# Fitting an antibody to the acidic helices of a carrier domain

A surface crowded with carboxylates is awkward to bind. Each acid is well solvated, and a partner that covers it must repay the loss of water while also fitting the nonpolar side chains nearby. A largely helical site on a carrier domain-containing protein from Actinomycetes posed this problem to an antibody Fv.

Target sequence: MTSTQSTHSEVFTVVREVVSDILPEVTDIPGHKHLKDLGADSVDRVEIILALMDHFGVQAPMSDFSAVPDVDRLVAFLAERSTR

Starting Fv: VH: QVQLTESGPGLVAPSQSLSITCTVSGFPFYISELHWVRQPPGKGLEWLVVIRSIGTTHYNSALKSRLSISKDNSKSQVFLKMNSLQTDDTAMYYCARLGRMGYWGQGTTLTVSS VL: DIELTQSPATLSVTPGDSVSLSCRASQSVDNLLHWYQQKSHESPRLLIKYASYRLSGIPSRFSGSGSGTDFTLSINSVETEDFGMYFCQQMASSRKTFGGGTKLEIK

All structures were modelled, and every statement about binding is a prediction drawn from those models, with nothing measured. Numbering is sequential along each chain. Antibody residues carry the prefix VH or VL, and unprefixed residues belong to the target.

The starting Fv was the first incumbent, the design against which a mutant was judged. Its CDR-H1 lay along V14, E17, V18 and D21, while CDR-H2 met D54, H55 and R84. VH R97 and VH R100 formed salt bridges with D21, VL K49 paired with E47, and two CDR-L2 tyrosines covered D41, V43 and E47.

## VH R52L + VH I54G

These CDR-H2 mutations were predicted to boost binding greatly. VH L52 packed against D54, where arginine had made a salt bridge. VH G54 gave up isoleucine's packing on H55 and R84 but hydrogen-bonded to R84 through its backbone. New hydrogen bonds joined VH S53 to H55 and the VH R100 backbone to E47, although CDR-H1 lost some contact with E17 and H55. A less bulky loop may have seated better. The mutant became the incumbent.

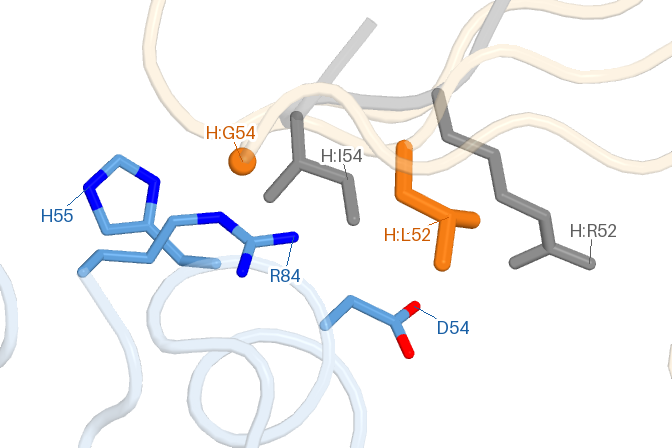
VH R52L and VH I54G beside D54, H55 and R84, with old side chains gray, new ones orange and target residues blue. Throughout, dashed lines are the polar contacts of just the one model drawn; the text counts only contacts that most of the models share.

## VH L52N + VH R100K

Predicted binding was weaker with this pair. VH N52 still rested on D54, and VH K100 in CDR-H3 preserved the contacts with I22 and E47, but the salt bridge to D21 disappeared. Lysine keeps arginine's charge without its reach or broad hydrogen-bonding edge, a plausible source of the loss. The incumbent stayed.

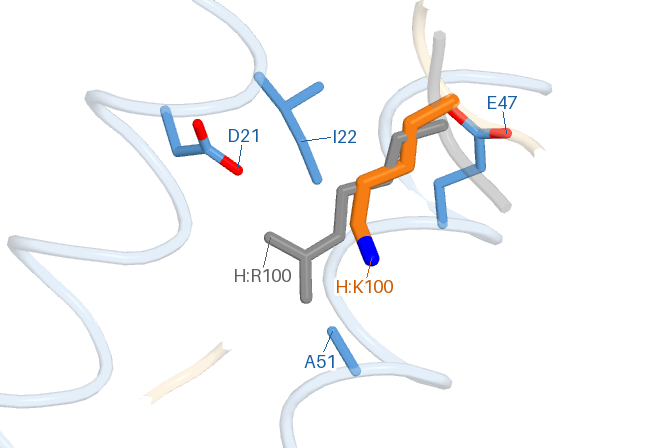
VH R100K with target residues D21, I22, E47 and A51.

## VH P28S + VH G99S

The two serines were computed to be favorable. In CDR-H1, VH S28 exchanged proline's packing on D21 for a hydrogen bond to E17, a natural role for a hydroxyl near an acid. VH S99 in CDR-H3 made no lasting contact, where glycine had grazed E47. Elsewhere, VH I31 gained packing on D21, VH E33 no longer sat close to the like charge of D54, and VL K49 lost packing on E47. Both mutations were carried forward.

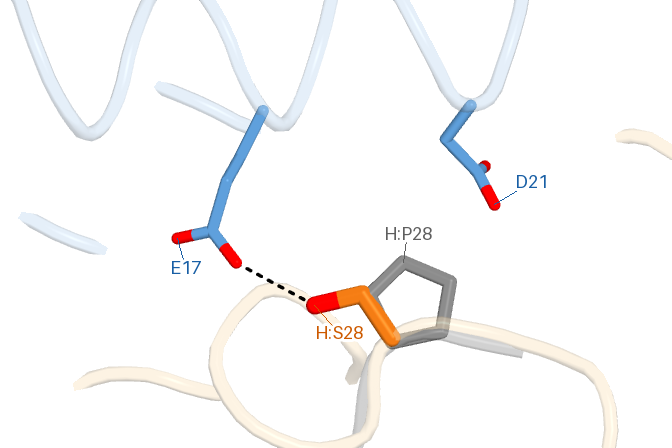
VH P28S with target residues E17 and D21.

## VH T56S + VL N31M

Predicted affinity decreased with these mutations in CDR-H2 and CDR-L1. Neither position held a steady contact with the target before or after, so the contacts offered no explanation. Neither mutation was kept.

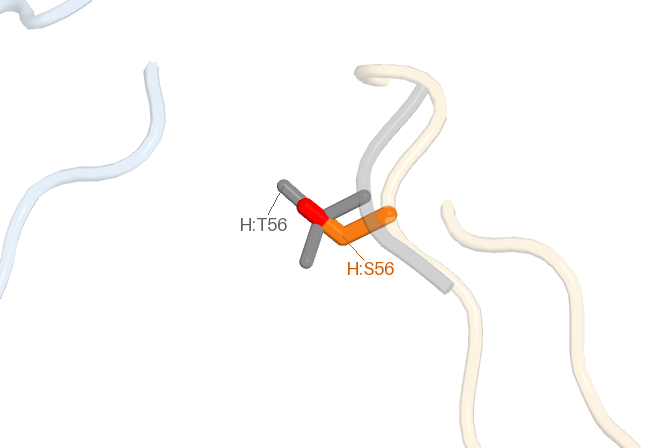
VH T56S, with no target residue near enough to draw.

## VH E33S + VH L34M + VL L32F

This combination was expected to enhance affinity. VH S33 in CDR-H1 formed a hydrogen bond to D54, whereas the glutamate had lacked a steady partner. VL F32 in CDR-L1 brushed the nonpolar patch of V46, L50 and M62, which leucine had not engaged, and VH position 34 remained out of contact. VH S53 also gained a hydrogen bond to the H55 backbone, and VL Y50 gained packing on V46. Replacing an acid with a neutral donor probably helped, though its share could not be separated. This mutant replaced the incumbent.

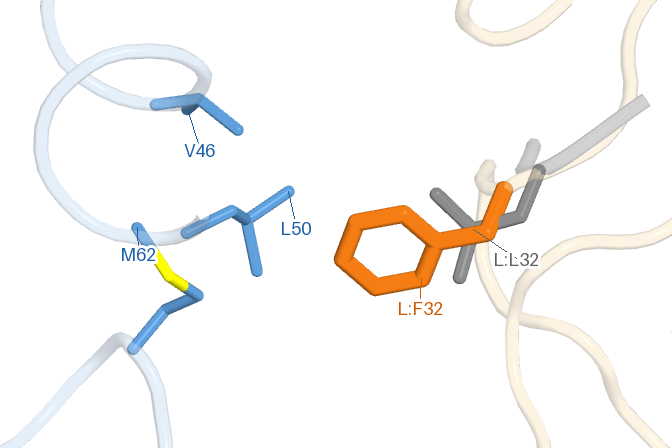
VL L32F with target residues V46, L50 and M62.

## VH F27V + VL Y50P

The pair was predicted to diminish binding sharply. VL Y50 had spread its ring over V43, V46 and E47 and hydrogen-bonded to E47. Proline reached only D41 and V43, and the pose shifted. VH V27 packed on D21, which phenylalanine had only skimmed. VH Y30 traded its hydrogen bonds with H55 and R84 for one with E17, and D54 bonded to the VH S53 backbone in place of VH S33. The new contacts apparently fell short of the old, and the incumbent stood.

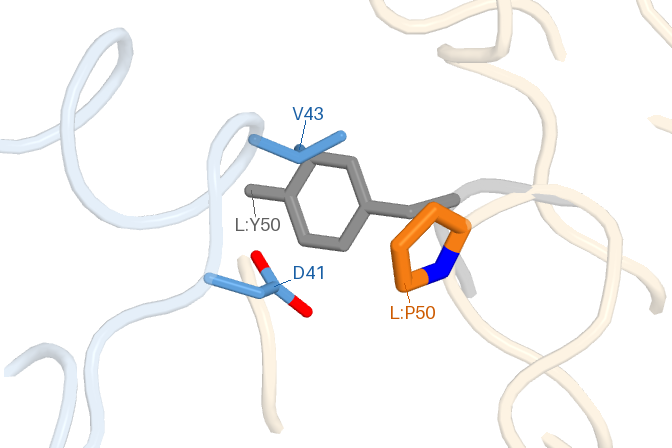
VL Y50P near D41 and V43, with the old binder laid onto the new pose.

## VH R97Y + VL Y53F

Predicted binding was much weaker for this mutant. VH Y97 scarcely reached D21, arginine's salt-bridge partner. VL F53 still packed on V43 but had no hydroxyl to offer D41, and the bond from VH S28 to E17 also vanished. Stripping polar partners from these acids was the likely cost. The mutations were dropped.

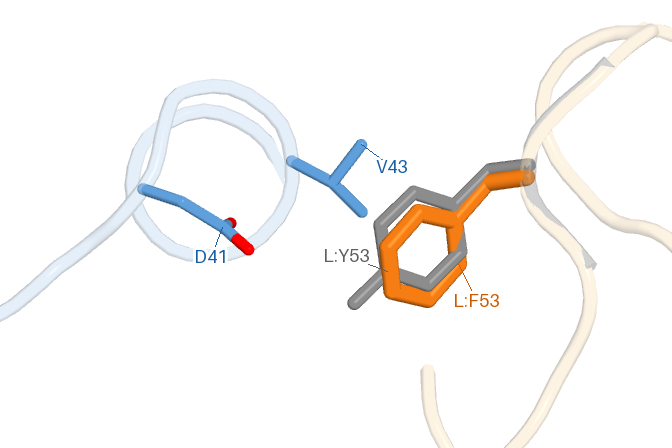
VL Y53F with target residues D41 and V43.

## VH Y30D + VL Y50E + VL Y53F

Replacing these three tyrosines was computed to be strongly unfavorable. In the incumbent they had hydrogen-bonded to H55, R84, E47 and D41. The mutant could not be placed reliably, so its contacts were unknown, although two added carboxylates could well have been repelled by so acidic a surface. The incumbent was retained.

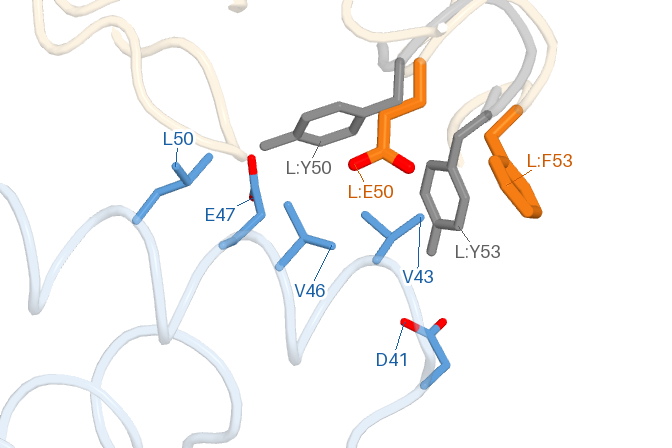
VL Y50E and VL Y53F laid onto the earlier pose, with D41, V43, V46, E47 and L50.

## VH I31Y + VL F32L

Predicted affinity decreased steeply with these mutations. VH I31 had fitted against E17, V18 and D21, whereas the larger tyrosine left D21 and extended to V14 and H55. Its neighbors lost contacts: VH S28 its bond to E17, VH Y30 its bond to H55, and VH S53 its packing on H55. The ring may have crowded them. VL L32 kept only a faint touch on V46. The mutant was set aside.

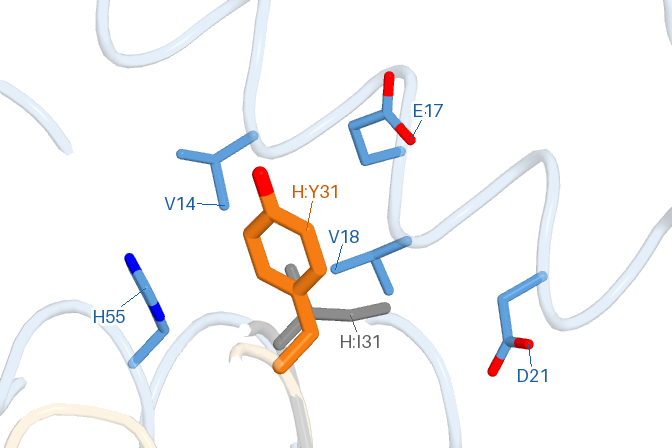
VH I31Y among target residues V14, E17, V18, D21 and H55.

## VL F32L + VL R95P

These mutations were expected to reduce affinity. VL L32 lost phenylalanine's light contact with V46, L50 and M62, and VH Y30 lost its hydrogen bond to R84. VL position 95 had no steady contact in either form, though proline might have reshaped CDR-L3. The incumbent was unchanged.

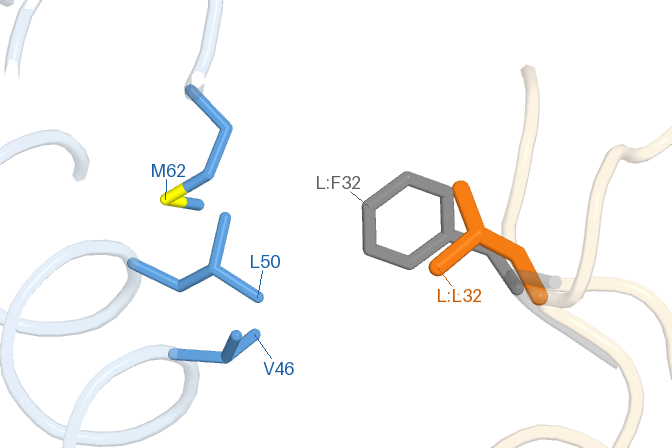
VL F32L with target residues V46, L50 and M62.

## VH Y30D + VH L52G + VL Y53N

The triple mutant had far weaker predicted binding. VH D30 surrendered tyrosine's bonds to H55 and R84 and set a negative charge near E17, which lost its bond to VH S28. VH G52 hardly met D54, and VL N53 stayed on V43 without bonding to D41. New hydrogen bonds from VH S53 to D54 and VH T56 to R84 apparently could not offset the repulsion and lost contacts. None of the mutations was kept.

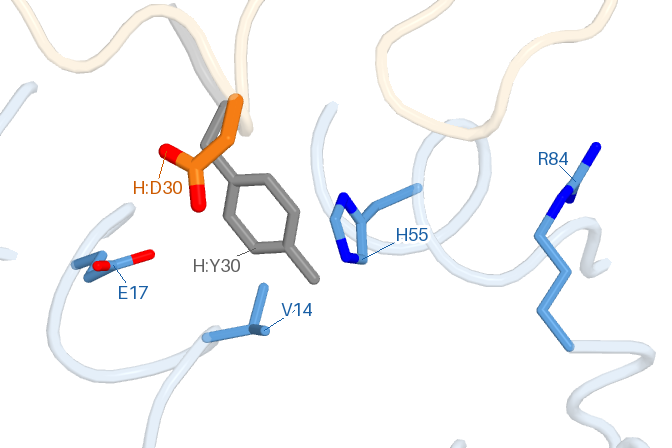
VH Y30D with target residues V14, E17, H55 and R84.

## VH I31P + VL Y50I

Together these were predicted to diminish binding greatly, and no dependable pose emerged. Proline may have distorted CDR-H1 where it had packed on E17, V18 and D21. VL I50, though hydrophobic, could not supply tyrosine's hydrogen bond to E47. The incumbent held.

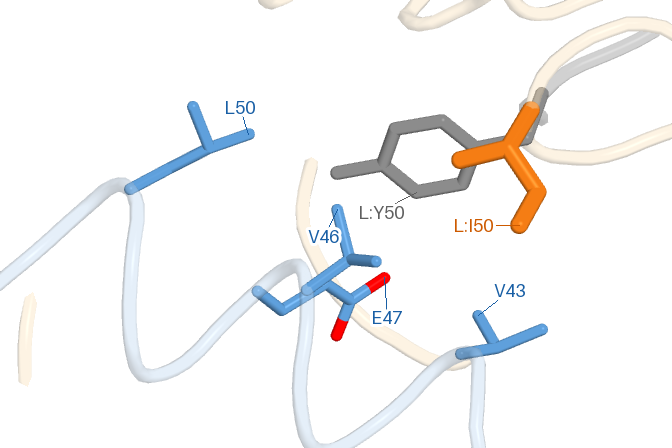
VL Y50I with target residues V43, V46, E47 and L50.

## VH S33T + VH G54S + VL Y50L

This set was computed to be highly unfavorable, and the binding geometry became uncertain. In the incumbent, VH S33 had hydrogen-bonded to D54, and VH G54 had joined it backbone to backbone. Added bulk might have disturbed either link, while VL L50 lacked both the ring and the hydroxyl used at E47. The mutant was discarded.

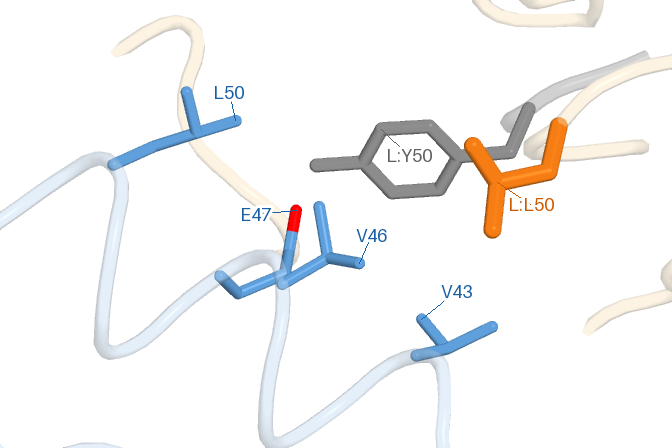
VL Y50L laid onto the earlier pose, with V43, V46, E47 and L50.

## VH S28G + VH L52R

A large decrease in predicted affinity followed these mutations. VH G28 lost serine's hydrogen bond and packing at E17 and merely grazed D21. VH R52 packed on D54 and restored the original salt bridge. A more flexible CDR-H1 or the cost of desolvating arginine may have outweighed that ion pair. The incumbent remained.

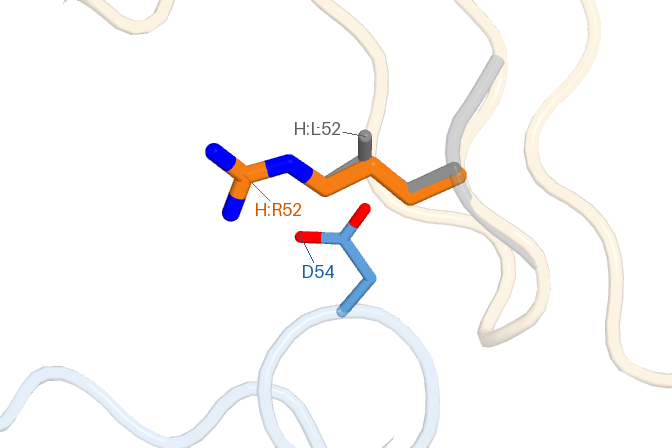
VH L52R beside target residue D54.

## VH F27L + VH I31K + VH R100Y

These mutations were expected to reduce affinity severely, and the model gave no trustworthy placement. VH F27 had only skimmed D21, but VH R100 had formed a salt bridge there that tyrosine could not replace. VH K31 put a charge where isoleucine had packed on nonpolar V18, perhaps a poor trade even with acids nearby. The mutant was not adopted.

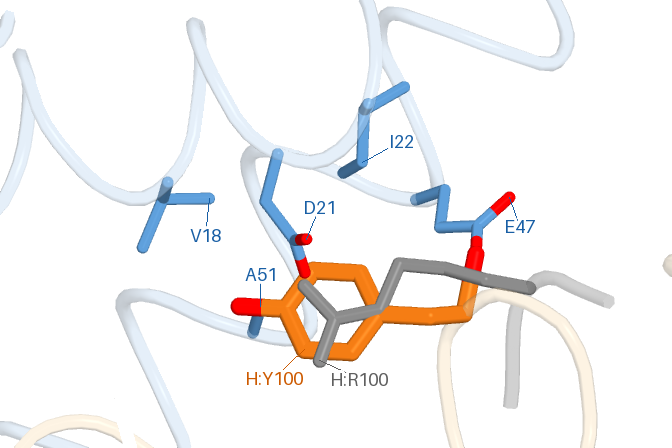
VH R100Y with target residues V18, D21, I22, E47 and A51.

## The resulting Fv

The best design carried VH P28S + VH E33S + VH L34M + VH R52L + VH I54G + VH G99S + VL L32F. Its interface was modelled with confidence, and its predicted binding was much stronger than that of the starting Fv.

Final Fv: VH: QVQLTESGPGLVAPSQSLSITCTVSGFSFYISSMHWVRQPPGKGLEWLVVILSGGTTHYNSALKSRLSISKDNSKSQVFLKMNSLQTDDTAMYYCARLSRMGYWGQGTTLTVSS VL: DIELTQSPATLSVTPGDSVSLSCRASQSVDNFLHWYQQKSHESPRLLIKYASYRLSGIPSRFSGSGSGTDFTLSINSVETEDFGMYFCQQMASSRKTFGGGTKLEIK

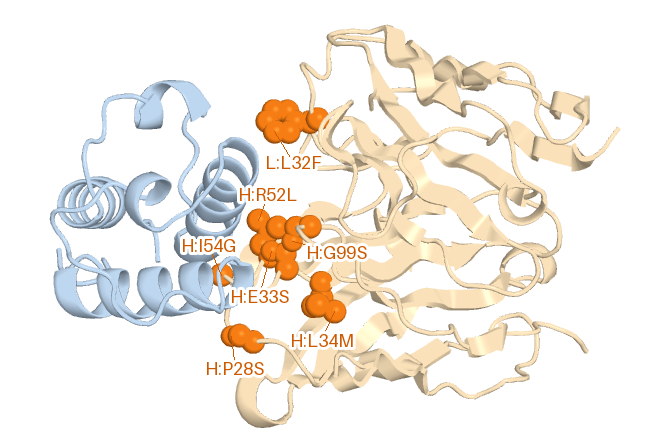
The final complex, with the target pale blue, the binder pale orange and side chains that differ from the start as orange spheres.

## What the site asked of a binder

Mutations always came in groups, so preferences at single positions are inferences. The predictions favored arginines at VH 97 and VH 100 for D21, in an interface where VL K49 paired with E47. They favored tyrosine where packing and hydrogen bonding coincided: VL Y50 at V43, V46 and E47, VL Y53 at D41 and V43, and VH Y30 at H55 and R84.

Around E17, D54 and H55, the preferred design used small neutral residues, namely VH S28, VH S33, VH S53 and VH G54. Medium aliphatic side chains at VH 31 and VH 52 supplied packing, and VL F32 lightly covered the nonpolar patch.

The predictions disfavored mutants that added acids facing this surface, removed the contact tyrosines or the arginines at D21, or put a ring or a charge at VH 31. Positive charge was not favored everywhere: opposite D54, the designs with the strongest predicted binding used leucine packing and neutral hydrogen bonds in place of a salt bridge.